Interviewer: The target is an aldolase from a Phycisphaerae bacterium, possibly just one domain: MSSGFNQREEGNEAKIKHDSDVHFRIQARRDKLLGEWVAAQLGLEGDAAAKYALEVVKADIQEPGDDDVLKKILADFKKHGIDHSEDAVSQRMAEFESIATEQVHQEGFDADD

The starting nanobody, numbered sequentially, is: EVQLVESGGGLVRAGGSLRLSCAASLRGNGIGALPMGWFRQDPGKEREFVAAIDMLSGRTSYPDSVKGRFTISKDNARNAVYLQMNNLKPEDTAVYYCAVDLFGTLNRGEFNYWGQGTQVTVSS

The predicted pose of the binder on its target:
């Protein structure tokens, strides 16, 4: 019975880690899609757009939750004179999260060997 | 801020072995779901792909130049990857960089975040 308790706790920790990693992959994909959309709104193309999308991912990685990403996007829109409400950006984030979830699940993590 | 910490580089004779390590450290989070890999670079040249692993599936990829001699492996609990380099040759001398694909695209060309590198020198 005591060994069963230890195995259950270890199994729970591994599942929590796995679920957290899956959510992290989905958030990274969401941020890529979101960042690409924002970059297009800002008139960025090519390498500049890719660099912007990377900055969105980096903003999200530093803190759990979406607050840093949302703040960055709203600030960048305001800086460029683009008027998006917080609610509008939040809705776009949720839409991209659904798309990202589907993409990550469909990919099955097939590597491009 | 994402930090990649490489270790295990050094000087070794031809035919020898080295094991490189790279741990990813995020403020409050791990990057255990993102693809990780190794690249190498001689001064003045472009970085060369050496190995990649999908941290979730464990699938690996290597170029022909190192296949059979180098093995990438992972430790998800530590958000770490390792590169076992066997039968080293003088032409393997380079700075080896740990890399992450922050977009999670599983594409060799999409690695976009880099460590500081560790020197590997193989003497004849």
């Amino acid at each position: 019975m005591s060994s069963g308790f230890n195995q259950r706790e270890e199994g729970n920790e591994a599942k929590i880690k796995h679920d957290s990693d899956v959510h992290f992959r989905i958030q990274a994909r969401r941020d890529k899609l979101l960042g690409e959309w924002v970059a297009a709104q800002l008139g960025l193309e090519g390498d500049a757009a890719a660099k912007y999308a990377l900055e969105v991912v980096k903003a999200d990685i530093q803190e759990p939750g979406d607050d840093d990403v949302l703040k960055k996007i709203l600030a960048d829109f305001k800086k460029h004179g683009i008027d998006h409400s917080e609610d509008a950006v939040s809705q776009r984030m949720a839409e991209f999260e659904s798309i990202a979830t589907e993409q990550v699940h469909q990919e099955g993590f097939d590597a491009d060997d | 801020e994402v930090q990649l910490v490489e270790s295990g580089g050094g000087l070794v004779r031809a035919g020898g072995s080295l094991r490189l390590s790279c741990a990813a450290s995020l403020r409050g989070n791990g990057i255990g779901a993102l693809p990780m890999g190794w690249f190498r670079q001689d001064p003045g040249k472009e970085r060369e792909f050496v190995a990649a692993i999908d941290m979730l599936s464990g699938r690996t990829s290597y170029p022909d130049s190192v296949k059979g001699r180098f093995t990438i492996s992972k430790d998800n609990a530590r958000n770490a990857v390792y590169l076992q380099m066997n039968n080293l040759k003088p032409e393997d001398t380079a700075v080896y960089y740990c890399a992450v694909d922050l977009f999670g695209t599983l594409n060799r060309g999409e690695f976009n975040y880099w460590g500081q590198g560790t020197q590997v020198t193989v003497s004849s």

Designer: All structures and effects here are computed, not measured by experiment.

Interviewer: The first mutant combines Leu26Ile, Ala33Asn and Leu106Ile. Leu26 rests on the target's Phe24 and Ile61, and Leu106 on its Phe109. Ala33 touches target Asp21 and hydrogen-bonds through its backbone to Arg25.

Designer: It is far less likely to bind, by the model, and no reliable pose emerges. Asparagine may crowd alanine's site, but no mutation is isolated. The starting design remains the baseline.

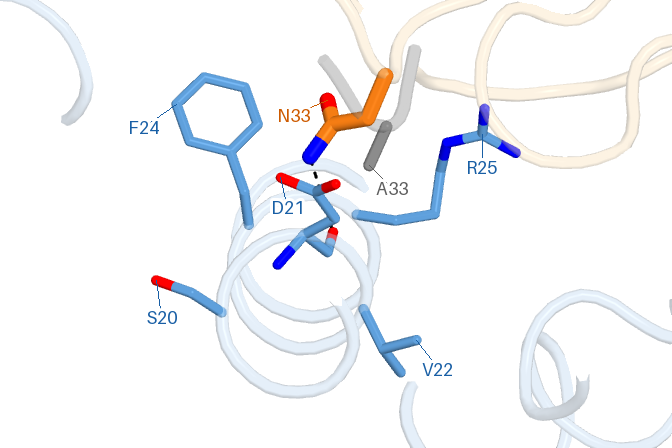
Ala33Asn near target Asp21, Phe24 and Arg25, with the old side chain gray, the new one orange and target residues blue. The close-ups each come from a single predicted structure, whose polar contacts are dashed; some don't hold up in repeat predictions, and the text doesn't count them.

Interviewer: What about Gly30Ser, Leu56Phe and Leu102Phe? On the target, Gly30 grazes Phe24, Leu56 contacts Asp21, Val22 and Arg25, and Leu102 meets Leu54 and Lys58.

Designer: Predicted binding is reduced. Ser30 changes little, Phe56 keeps only Val22, and Phe102 trades Lys58 for Val57 and Ile61. The binder's Asn76 loses its hydrogen bond to Lys17. The rings may fit less comfortably than leucines.

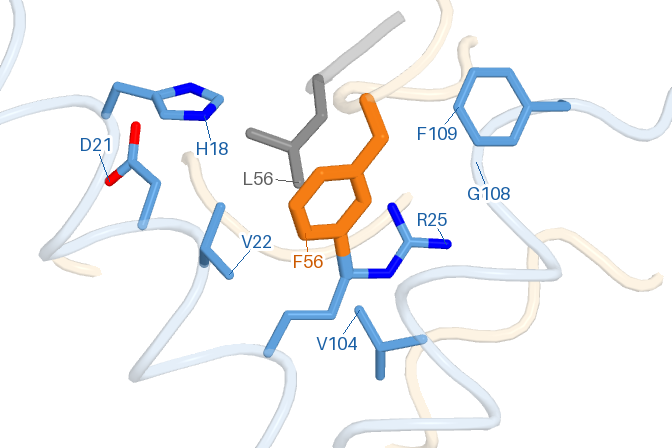
Leu56Phe near target Asp21, Val22 and Arg25.

Interviewer: And Leu34Ile alone, in CDR1, where leucine lies against target Phe24?

Designer: That is predicted to weaken binding. Isoleucine still touches Phe24, while binder Asp54 loses target Phe109. Branching nearer the backbone may disturb the loop, though the contacts offer little explanation.

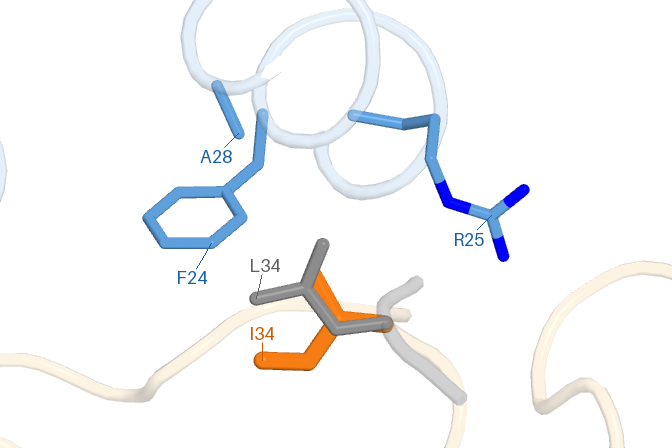
Leu34Ile near target Phe24, Arg25 and Ala28.

Interviewer: Take Gly104Glu and Tyr113Glu in CDR3. Gly104's backbone hydrogen-bonds to target Arg29, and Tyr113 leans on target Lys58.

Designer: The pair is predicted to impair binding. Glu104 forms salt bridges with Arg25 and Arg29, and Glu113 with Lys58, but the pose shifts, separating binder Asp54 from Phe109 and Thr105 from Lys32. Pairing charges probably cannot repay the disturbed fit.

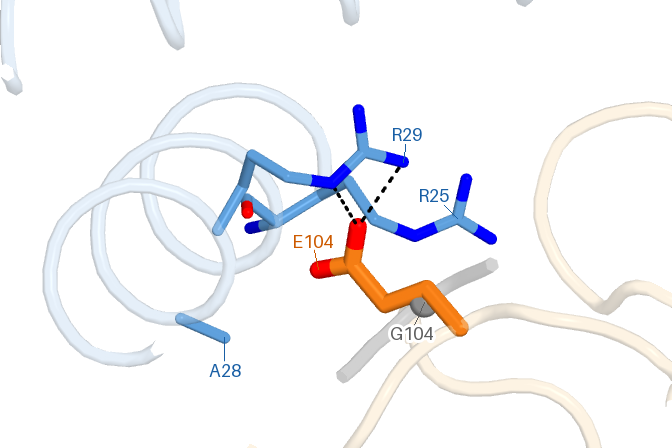
Gly104Glu near target Arg25 and Arg29.

Interviewer: How about Leu34Asp, Asp54Tyr and Arg59Ile? Leu34 touches target Phe24. Asp54 forms a salt bridge with target Arg25 and contacts Phe109, while Arg59 pairs with target Asp113.

Designer: Predicted binding falls. Asp34 takes over the Arg25 bridge, but Tyr54 and Ile59 find no stable partners. The binder moves, and its Ala33 releases Asp21 and Arg25. One new bridge apparently cannot replace all that.

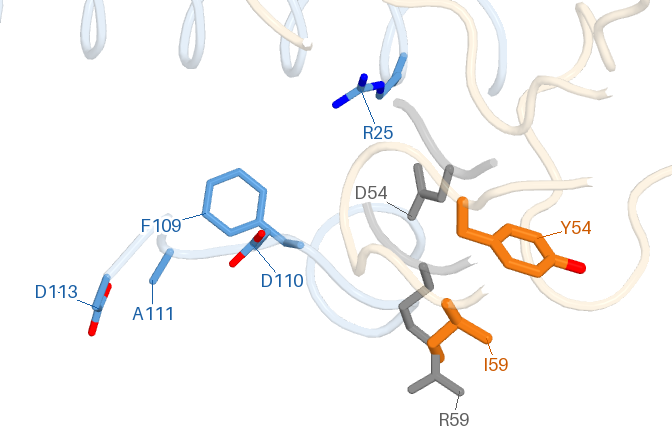
Arg59Ile and Asp54Tyr near target Arg25, Phe109 and Asp113.

Interviewer: Consider Ile31His, Leu102Arg and Tyr113Pro. Ile31 brushes target Phe24, Leu102 contacts target Leu54 and Lys58, and Tyr113 shares that lysine.

Designer: Predicted binding drops sharply, with no dependable pose. Arginine could repel Lys58, and proline could distort CDR3, but their effects cannot be separated.

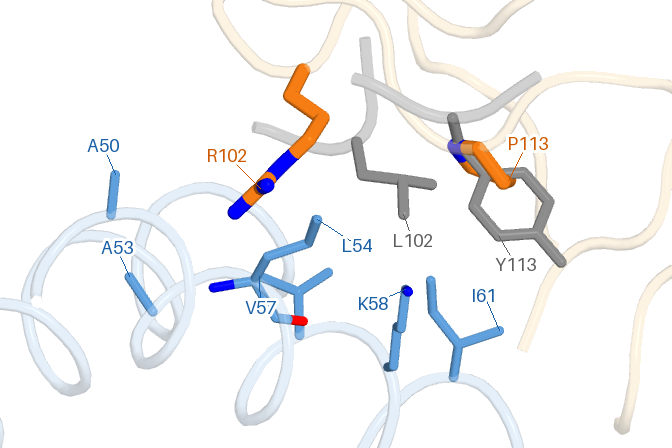
Leu102Arg and Tyr113Pro, laid onto the baseline's pose, near target Leu54 and Lys58.

Interviewer: What of Ala33Glu, Thr60Asn and Ser61Asn? Ala33 meets target Asp21 and Arg25, Thr60 has no steady partner, and Ser61 skims target Asp113.

Designer: This mutant is much less likely to bind, by the model, and cannot be placed confidently. I suspect position 33, where a larger, acidic side chain would sit beside Asp21.

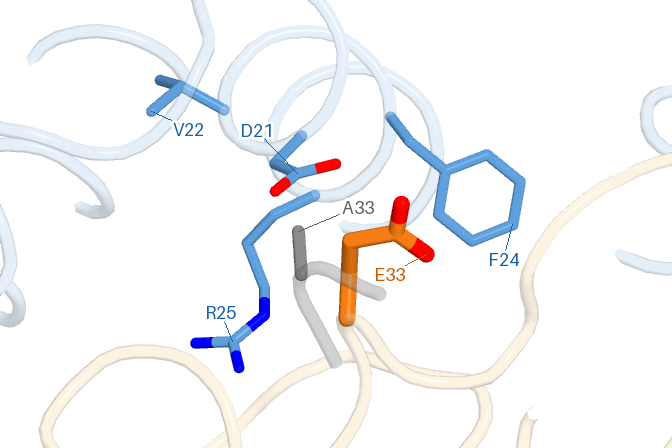
Ala33Glu near target Asp21, Phe24 and Arg25.

Interviewer: And Leu56Phe by itself, replacing the CDR2 leucine against target Asp21, Val22 and Arg25?

Designer: It is predicted to weaken binding. The ring keeps Val22 and reaches His18 and Phe109, but leaves Asp21 and Arg25, and binder Asp54 loses Phe109. Leucine's shape seems to suit this spot better.

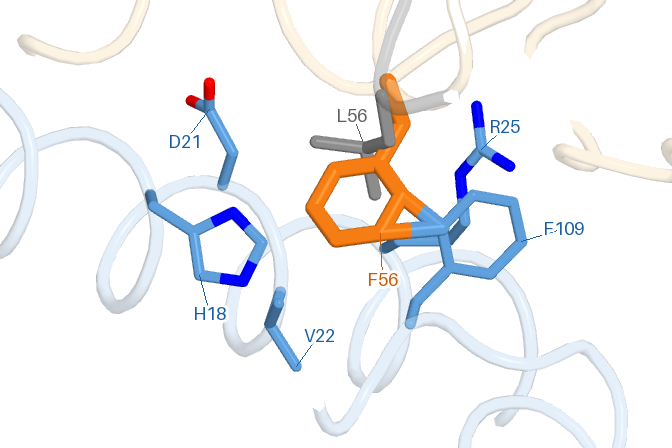
Leu56Phe near target His18, Val22 and Phe109.

Interviewer: What if that leucine, with the same three neighbours, changes through Leu56Asp?

Designer: Predicted binding is reduced. Aspartate only brushes Arg25, although binder Arg27 gains target Pro64. A short, charged side chain probably sacrifices hydrophobic packing and may repel Asp21.

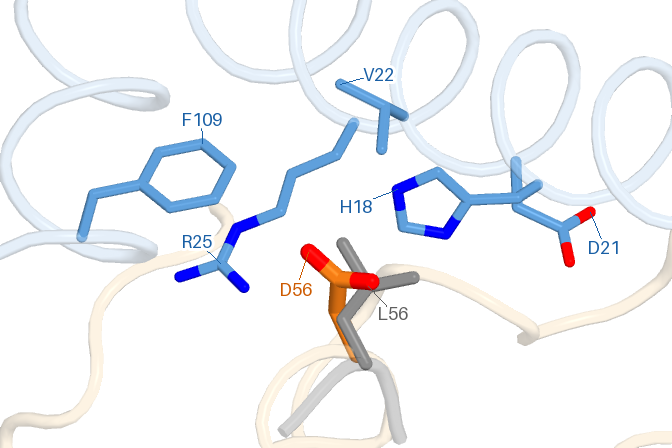
Leu56Asp near target Asp21, Val22 and Arg25.

Interviewer: How do Gly30His and Ser61Trp fare? The original residues only graze target Phe24 and Asp113, respectively.

Designer: They are predicted to strengthen binding, and this mutant becomes the baseline. His30 settles against the target's Ser20 and Phe24 and hydrogen-bonds to Asp21, although the Asp54–Phe109 and Asn76–Lys17 contacts disappear. Trp61 has no lasting partner, so histidine filling unused space is the likelier cause, though it is not isolated.

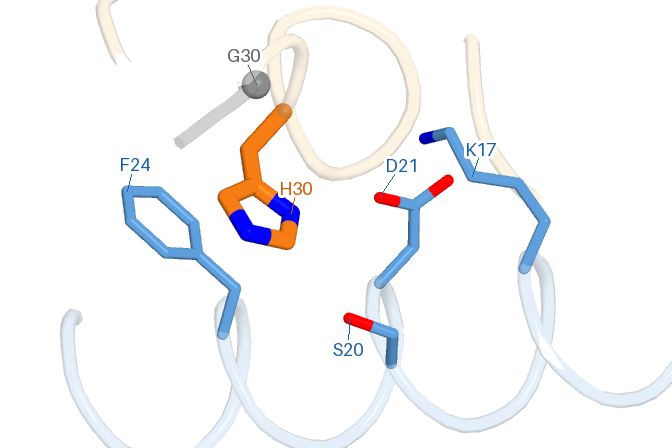
Gly30His near target Ser20, Asp21 and Phe24.

Interviewer: Now Arg27Met, Phe103Arg and Thr105Tyr. Arg27 hydrogen-bonds to the backbone of target Ile61 and touches Gln62. Phe103 sits among target Lys32, Ala53, Leu54 and Val57, and Thr105 against Arg29 and Lys32.

Designer: Predicted binding is greatly reduced, and the pose is uncertain. Arginine at 103 would bring positive charge into a largely hydrophobic site beside lysine, though the other mutations may contribute.

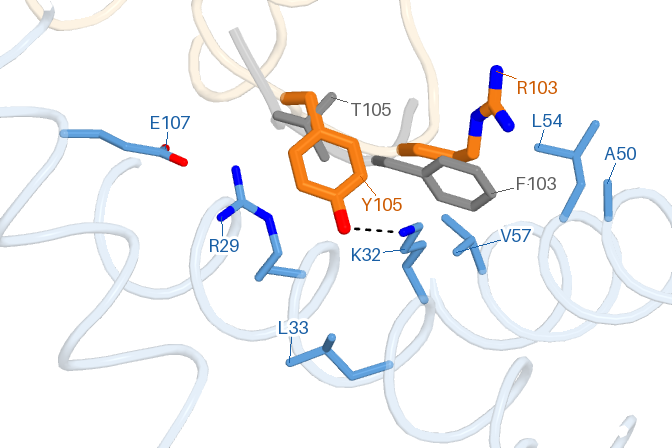
Phe103Arg and Thr105Tyr near target Arg29, Lys32, Leu54 and Val57.

Interviewer: And Leu56Phe with Arg59Phe? Leu56 now contacts target His18, Val22, Arg25 and Phe109, while Arg59 skims target Glu107.

Designer: They are predicted to impair binding severely. Phe56 trades Val22 and Arg25 for Asp21, and Phe59 finds no steady partner. Binder Pro35 and Gly104 gain Arg25, but Leu26 loses Phe24 and Thr105 loses Lys32. Added bulk in CDR2 may unsettle the other loops.

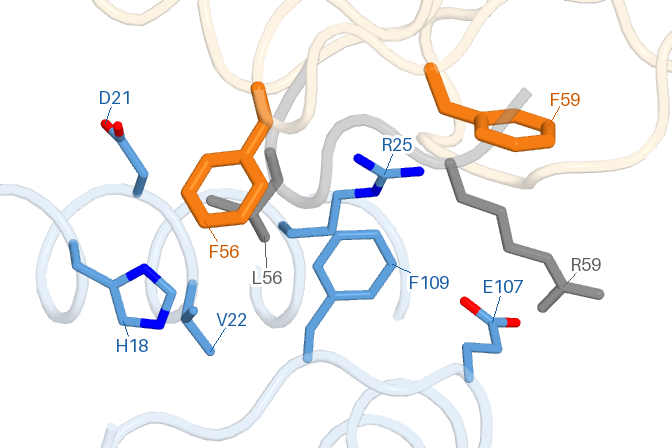
Leu56Phe and Arg59Phe near target His18, Asp21, Glu107 and Phe109.

Interviewer: What does Glu110Asp do? That CDR3 glutamate lightly touches target Lys32.

Designer: Predicted binding is improved, so it joins the baseline. Aspartate keeps the same charge and the same faint contact, which leaves the gain unexplained.

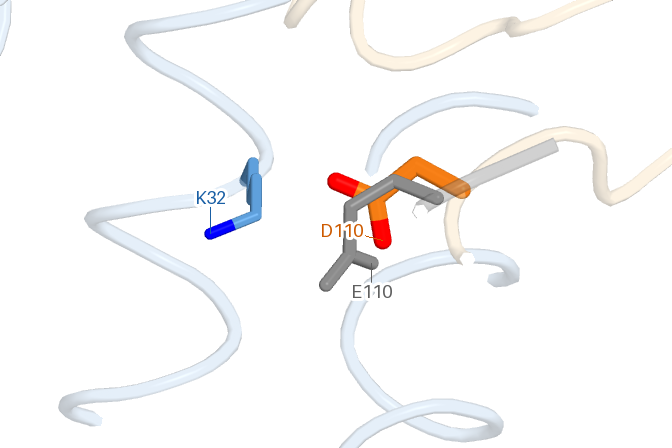
Glu110Asp near target Lys32.

Interviewer: Take Trp61Ser, Leu106Gly and Gly109Glu. Leu106 brushes target Arg25 and Glu107, and the other two have no steady contacts.

Designer: This mutant is more likely to bind, by the model, and becomes the baseline. None of the new residues holds the target. However, binder Leu56 and Ser57 gain target Phe109, Leu56 leaves Arg25, and Gly104's backbone hydrogen-bonds to that arginine. The benefit may be indirect, through loops resettling.

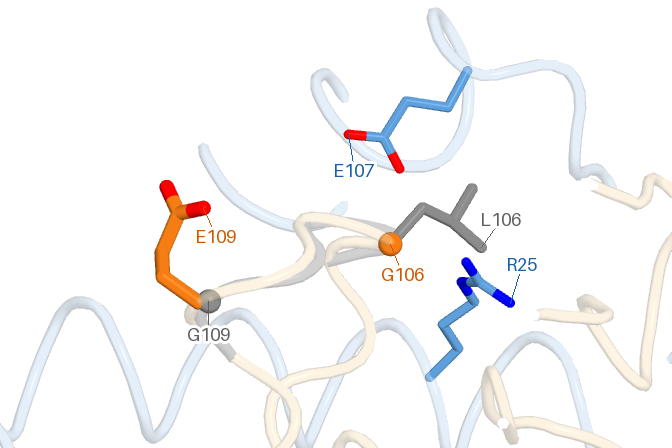
Leu106Gly and Gly109Glu near target Arg25 and Glu107.

Interviewer: What about Ala33Gln with Phe103Asp? Ala33 contacts target Asp21, Phe24 and Arg25, and Phe103 still lies among target Lys32, Ala53, Leu54 and Val57.

Designer: Predicted binding is far weaker, without a trustworthy pose. Aspartate cannot supply the ring's hydrophobic surface, and glutamine may overfill position 33. Either could be responsible.

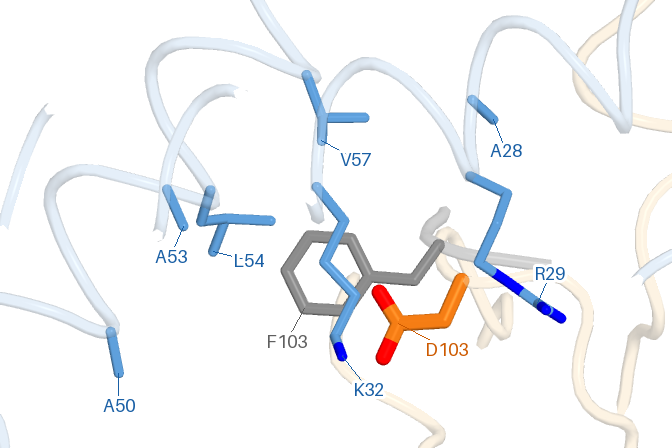
Phe103Asp near target Lys32, Ala53, Leu54 and Val57.

Interviewer: And Asn29Gly, Glu109Gly and Asp110Glu? Asn29's backbone hydrogen-bonds to target Lys17, Glu109 has no stable partner, and Asp110 grazes target Lys32.

Designer: They are predicted to weaken binding greatly. None of the replacements maintains a contact, though binder Leu102 regains Lys58. Glycines may loosen the loops, and the mutant also undoes the favorable Glu110Asp.

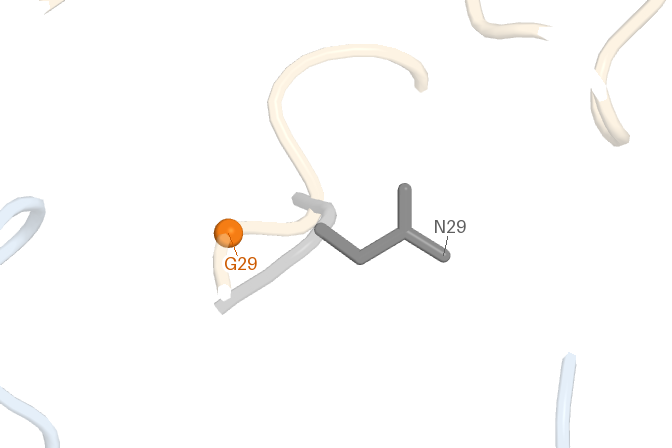
Asn29Gly, with the old binder laid onto the new pose and no target residue close enough to draw.

Interviewer: How about Leu26Asn, Leu56Tyr and Thr105Arg? On the target, Leu26 touches Phe24 and Ile61, Leu56 touches Phe109, and Thr105 meets Arg29 and Lys32.

Designer: Predicted binding is much reduced. Asn26 loses both partners, and Arg105 sits near the like-charged Arg29. Tyr56 hydrogen-bonds to His18 and touches Val22 and Gly108. Binder Val2 and Asn29 gain bonds around target Gln62 and Ile61, but Ala33 loses Arg25 and Ser57 loses Phe109. Lost packing and repulsion probably outweigh the additions.

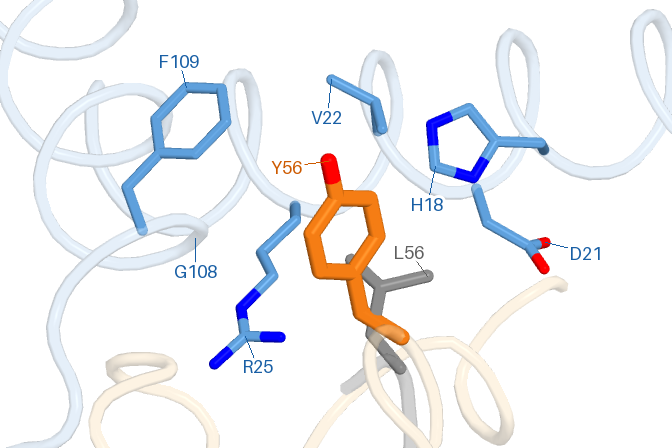
Leu56Tyr near target His18, Val22, Gly108 and Phe109.

Interviewer: Which design comes out best?

Designer: The one carrying Gly30His, Leu106Gly, Gly109Glu and Glu110Asp, with Ser61 restored. It has a confident modelled interface and far better predicted binding than the start: EVQLVESGGGLVRAGGSLRLSCAASLRGNHIGALPMGWFRQDPGKEREFVAAIDMLSGRTSYPDSVKGRFTISKDNARNAVYLQMNNLKPEDTAVYYCAVDLFGTGNREDFNYWGQGTQVTVSS

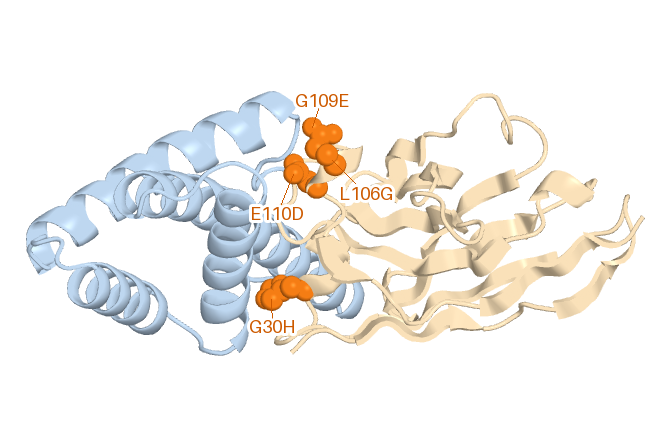
The final complex, with the target pale blue, the binder pale orange and side chains differing from the start as orange spheres.

Interviewer: So what does this target want from a binder?

Designer: The predictions favor hydrophobic side chains of the right shape. The binder's Leu26 and Leu34 cover target Phe24, Leu56 meets target Phe109, and Leu102 and Phe103 cover the patch around target Leu54, with Tyr113 against Lys58.

They also favor well-placed polar contacts: binder His30 with target Asp21, Asp54 with Arg25, and Arg27 with the Ile61 backbone. Small Ala33 and Gly104 offer their backbones to the target's arginines, and aspartate is preferred to glutamate at binder position 110.

On the binder, they argue against isoleucine at 34 and phenylalanine or aspartate at 56. Less certainly, because those mutations come in groups, they disfavor larger residues at 33, charges at 102 or 103, arginine at 105, and new salt bridges that displace the pose.